User: What surface of the target does this minibinder cover?

The target is a DNA-binding protein from Actinomycetes: MLPTREQLTEHLTRLVDIRLLDPVEILLDGDDTVDVLRTVVRNRAKTWVARLLDGDEQEATMAIVRLLSTLYPGDGPFQPAADWWATPLGRVVAWRVGHPSADSVSYTVAGAMLGITRQGVHDLVNRGKLARHPDGGVVPTSVRDRLVQLEGQPGVQPEEQSKAQPEGRSKAQLEGRSKHA

The starting binder has 63 residues: MSNFEVSDEEMEELKRLLEEAAKKNPKFEKYLDLYYENAHYPIHRKQMYDIFMSLLKRDAEKS

The predicted pose of the binder on its target:
Amino acid sequence: MLPTREQLTEHLTRLVDIRLLDPVEILLDGDDTVDVLRTVVRNRAKTWVARLLDGDEQEATMAIVRLLSTLYPGDGPFQPAADWWATPLGRVVAWRVGHPSADSVSYTVAGAMLGITRQGVHDLVNRGKLARHPDGGVVPTSVRDRLVQLEGQPGVQPEEQSKAQPEGRSKAQLEGRSKHA
Amino acid sequence: MSNFEVSDEEMEELKRLLEEAAKKNPKFEKYLDLYYENAHYPIHRKQMYDIFMSLLKRDAEKS
């Protein structure tokens, strides 16, 4: 569900290339003076990723404000297409803040935020695992809370989704010791 | 940026609400610090306003 650090770093670097640096290069008639900035951005994106994945709630929230404001500027509420939520940045935004602007999202958008089908969203609402908004749709903070339940608390390693106990042990070679720490 | 939907008056109200919330919940002290560090960039206003107001609203509803 959540991206790896490498996936998120690559995604953010590409977004800056596409939305900021390539446009500047094009306006300068292909002049490659922005290549220095591409290197700086690639290195700085690692810092943004650490804020997004490891930062406390306030650090991650402000990183999201900065990225959305600069990469998706606009006059009105942030309203990305449903498939944006499947991108590395979209998954982190949903996990950290839910929806930045909306008080209600469609079942299709909630599904995109959760990485499940619209039918899966309907099932979760009927089972009381997501909150229905009075005006229709799903309350985005309930989607965020569901993601926190599934992915773990921000800034903490997911407890364990696979706690297979090893094994313990074995056997004779350990002199029956299978002593566990 | 061609247009700023969040007025100076709305940004001042956001600040006031953060100050009031910070009296009861320390996490809003940190959001108030972030307001002071970043609100001078007009490009931040819309996303900062929307997200911080949503956090304030959610916190008030849990009271």

Advisor: Binder helices 2 and 3 cover the target helix running from E57 to S69, and the binder also reaches target loops around D75 and P100. All structures and changes in binding described here are computed, not measured.

User: Binder D50, in helix 3, hydrogen-bonds to target S101. Is binding preserved in the D50R mutant?

Advisor: Yes, predicted binding is essentially preserved. Arginine bonds to the backbone of target S101, so either charge seems acceptable. The start remains the running best.

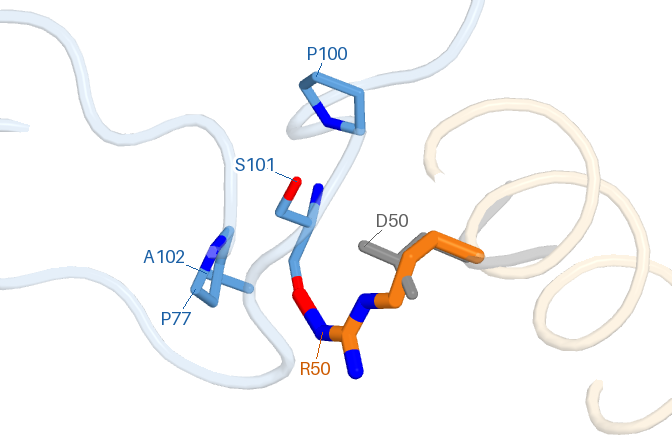
D50R near target P77, P100, S101 and A102, with the old side chain gray, the new one orange and target residues blue. Each close-up shows one of several predicted models, with close polar atoms joined by dashes; the text counts only contacts that most of the models share.

User: Binder K57, in helix 3, grazes target D103. Does K57R confer improved recognition?

Advisor: No, modelled recognition is about the same. Arginine keeps both the charge and the marginal contact, and is not adopted.

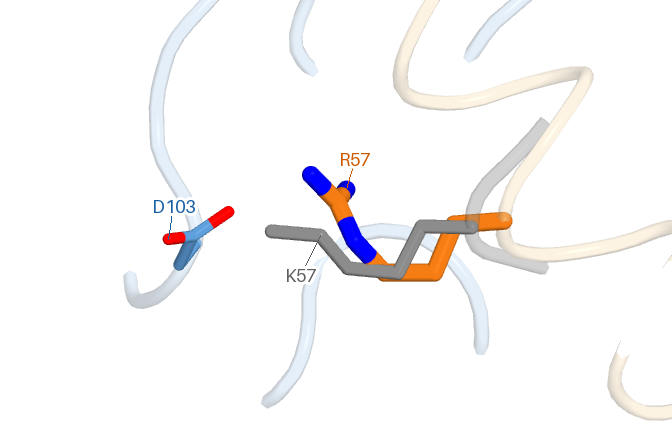
K57R beside target D103.

User: Binder I51, in helix 3, rests against target V65 and P100. Briefly: I51A and binding?

Advisor: It greatly impairs predicted binding. The mutant cannot be placed reliably on the target, but alanine is probably too small to fill this hydrophobic patch. I51 stays.

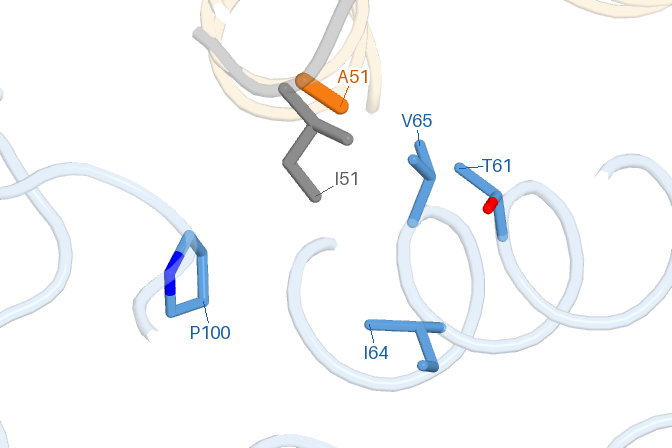
I51A laid onto the earlier pose, with target T61, I64, V65 and P100.

User: Binder K46, in helix 3, lies against target G76 and P77. Does binding hold up with K46R?

Advisor: It is predicted to hold up and improve greatly. Arginine touches target G76, while binder D50 loses its hydrogen bond to target S101, so the contacts don't explain the gain. K46R joins the running best.

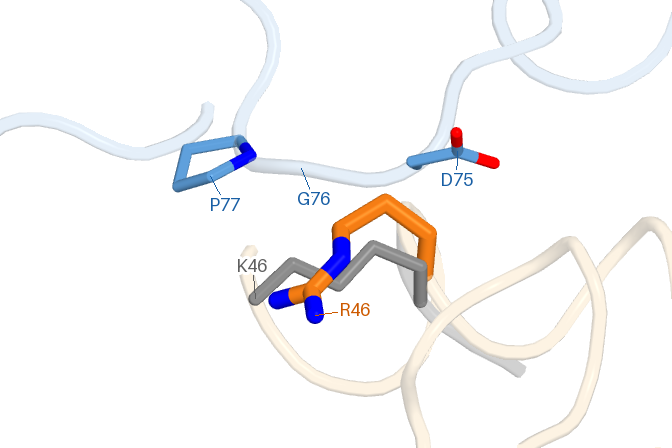
K46R beside target D75, G76 and P77.

User: Binder M48, in helix 3, contacts target M62. Does M48V improve recognition?

Advisor: No, computed recognition worsens sharply. Valine only brushes target V65, and binder K30 loses its salt bridge to target D56. The short, branched side chain probably lacks methionine's reach, so M48 stays.

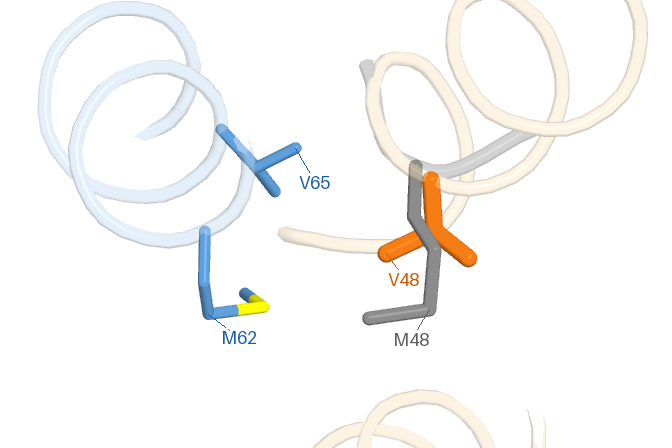
M48V with target M62 and V65.

User: Binder F4, in the N-terminal loop, skims target G74 and D75. In brief, what does F4S do to binding?

Advisor: It impairs predicted binding. Serine makes a backbone-to-backbone hydrogen bond with target D75, but binder Y31 and K57 lose polar links to target E57 and D103, respectively. The ring may help seat the loop, and F4 is retained.

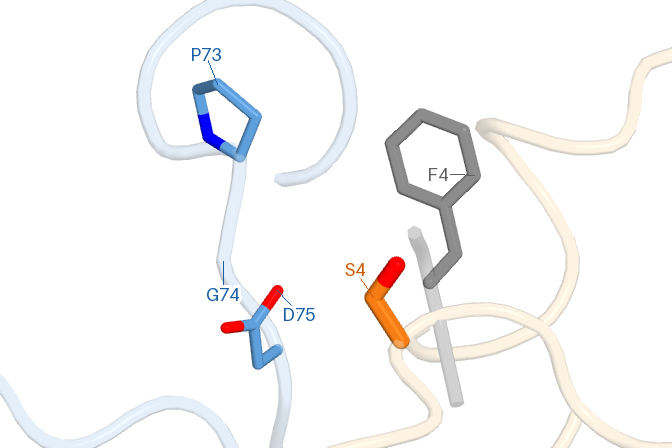
F4S beside target P73, G74 and D75.

User: Binder K30, in helix 2, forms a salt bridge with target D56 and leans on Q58. Is binding preserved in the K30G mutant?

Advisor: Yes, it is expected to be essentially preserved. Glycine hardly reaches target Q58, binder R46 picks up target P77, and binder Y31 loses a hydrogen bond to target T61. The salt bridge appears dispensable, but the running best is unchanged.

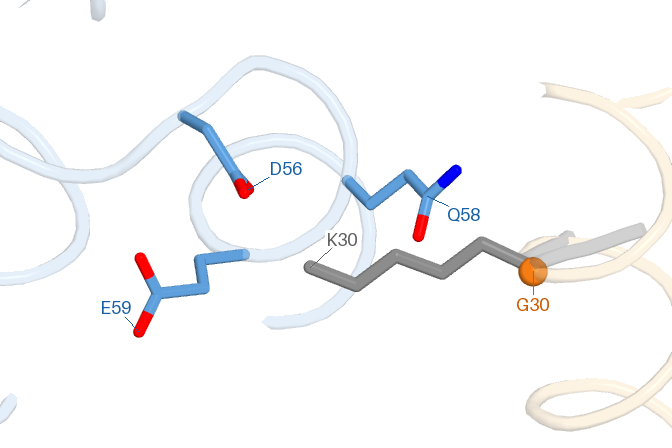
K30G near target D56, Q58 and E59.

User: Does K30N, replacing that same lysine, confer better recognition?

Advisor: No, predicted recognition worsens. Asparagine still meets target Q58, but hydrogen bonds disappear from binder K27 to target Q58 and from binder Y31 to target E57 and T61. Since glycine is tolerated, these wider losses may matter more than the salt bridge.

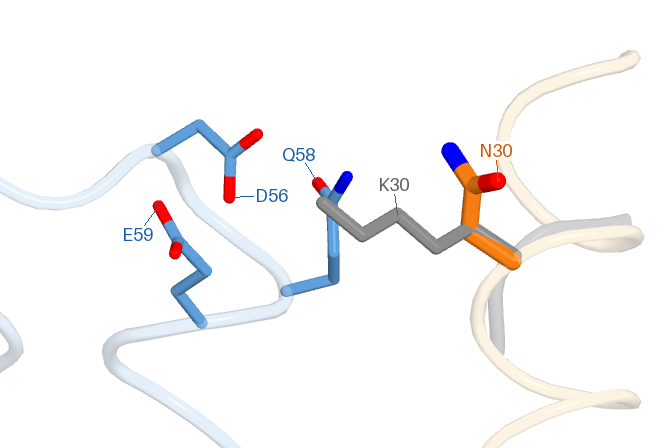
K30N near target D56, Q58 and E59.

User: Briefly, at the same position: K30Y and binding?

Advisor: It severely impairs modelled binding. Tyrosine touches target Q58, while binder K27 and Y31 lose hydrogen bonds to target Q58 and E57, respectively. Its bulk may disturb those neighbors. K30 stays.

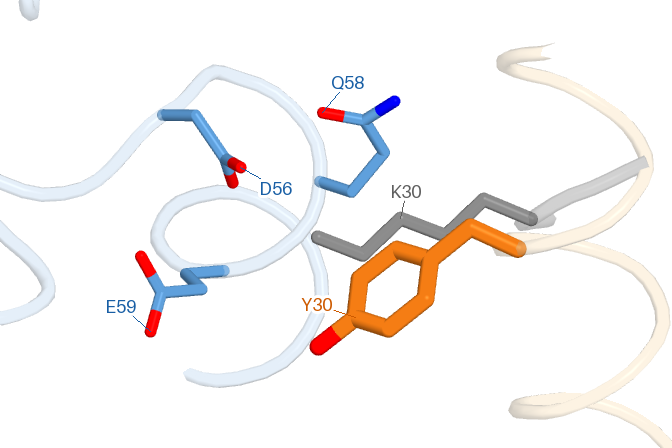
K30Y near target D56, Q58 and E59.

User: Binder E5, in the N-terminal loop, sits near the likewise negative target D75. Is binding maintained with E5G?

Advisor: Maintained and greatly improved, by prediction. Glycine scarcely touches target D75, but binder R46 now hydrogen-bonds to that residue's backbone, and binder I43 reaches target P73. Less repulsion or more flexibility may let the binder settle against this loop. E5G is carried forward alongside K46R.

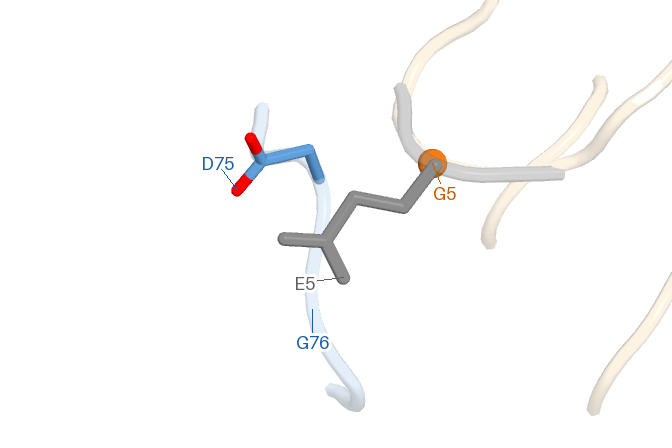
E5G beside target D75 and G76.

User: Binder R46 now bonds to target D75 and lies against G76. Does R46E give improved recognition?

Advisor: No, computed recognition is far worse. Glutamate keeps only the contact with target G76, and binder K27 and Y31 lose their links to target E57. A negative charge probably suits the surroundings of target D75 poorly. R46 stays.

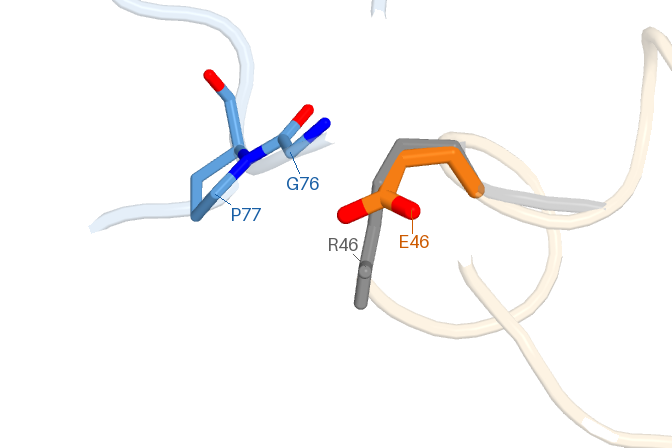
R46E with target G76 and P77, the old binder laid onto the new pose.

User: Binder L34, in helix 2, sits against target Q58 and M62. In short: L34F and binding?

Advisor: It improves predicted binding. Phenylalanine covers target M62 and V65, while binder F4 gains contact with target P73 and binder K30 with target M62. Fuller hydrophobic packing plausibly outweighs the polar links that binder K27 and Y31 lose. L34F joins the running best.

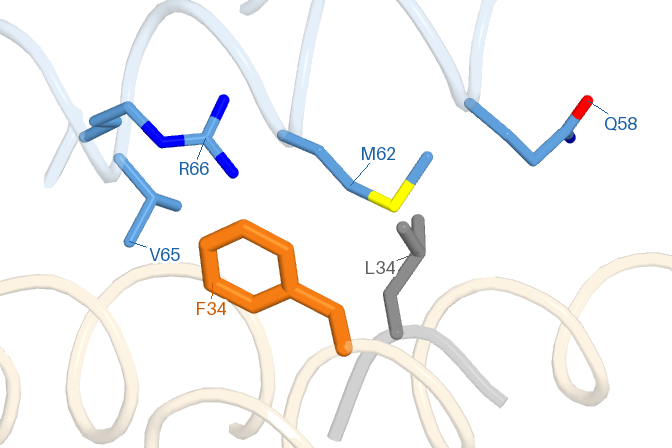
L34F with target Q58, M62, V65 and R66.

User: Binder F4 now rests on target P73 and G74. Is binding preserved in the F4H mutant?

Advisor: No, it is predicted to be reduced. Histidine hydrogen-bonds to the backbone of target G74 but gives up the packing. As with serine, a polar bond seems a poor exchange for the larger ring. F4 stays.

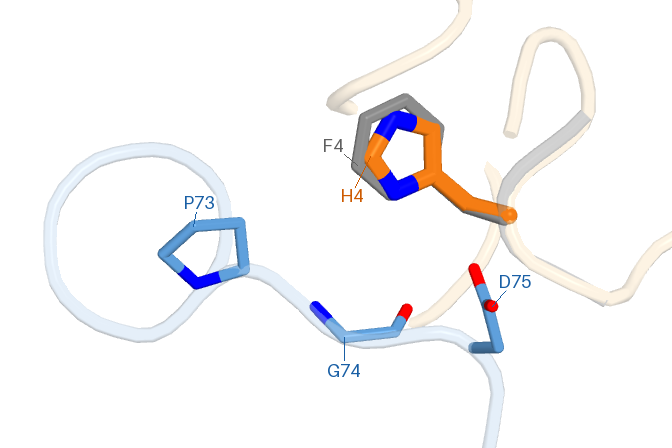
F4H beside target P73, G74 and D75.

User: Does F4Y, replacing that same phenylalanine, confer improved recognition?

Advisor: No, modelled recognition is essentially unaffected. Tyrosine lies against target G74 without the P73 contact, suggesting that a six-membered aromatic ring suffices. The running best keeps phenylalanine.

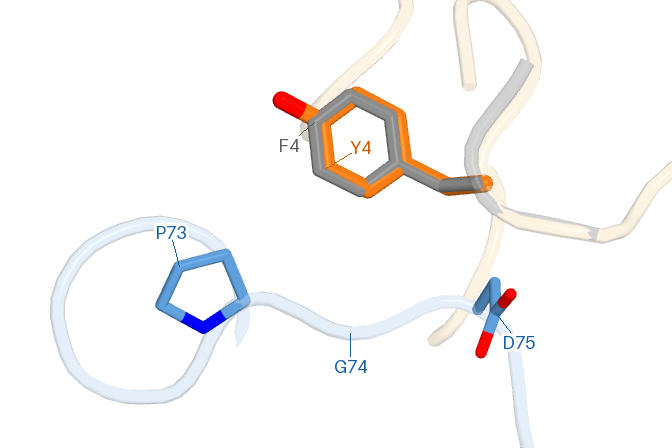
F4Y beside target P73, G74 and D75.

User: Binder R46 bonds to the backbone of target D75 and touches G76. Briefly: R46N and binding?

Advisor: It impairs computed binding. The binder shifts, asparagine hydrogen-bonds to the backbones of target G74 and G76, and binder H44 meets target S69. The shorter, neutral side chain may reach the loop only in a less favorable pose. R46 stays.

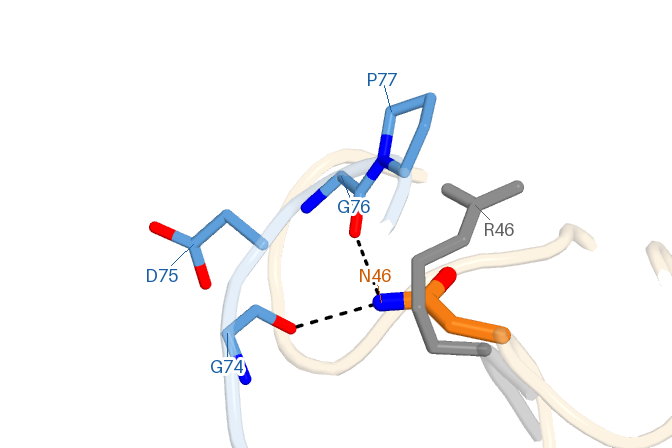
R46N beside target G74, D75, G76 and P77.

User: Which design ranks highest overall?

Advisor: The one carrying the substitutions E5G, L34F and K46R. It is predicted to bind far better than the start, and its interface is modelled with confidence.

Its sequence is: MSNFGVSDEEMEELKRLLEEAAKKNPKFEKYLDFYYENAHYPIHRRQMYDIFMSLLKRDAEKS

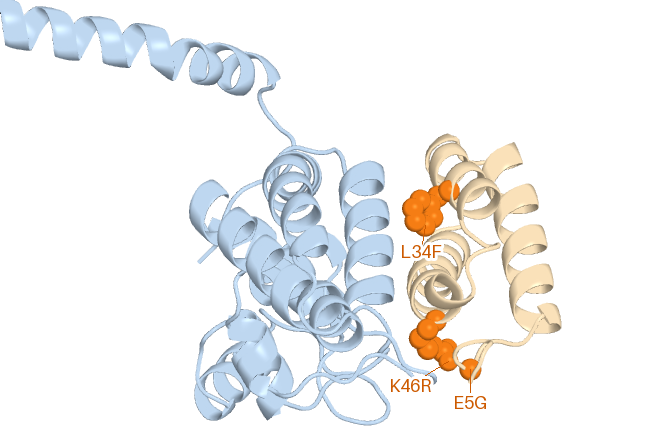
The final complex, with the target pale blue, the binder pale orange and side chains that differ from the start as orange spheres.

User: What does this target want from a binder?

Advisor: The predictions favor substantial hydrophobic side chains over target M62, V65 and P100. On the binder, that means phenylalanine over leucine at 34, methionine over valine at 48 and isoleucine over alanine at 51. Facing the target loop from P73 to P77, they favor arginine at binder position 46, phenylalanine or tyrosine at 4, and glycine at 5.

They disfavor glutamate at binder positions 5 and 46, near target D75, as well as lysine or asparagine at 46 and serine or histidine at 4. Binder positions 50 and 57 tolerate arginine, while position 30 accepts lysine or glycine but fares worse with asparagine and especially tyrosine.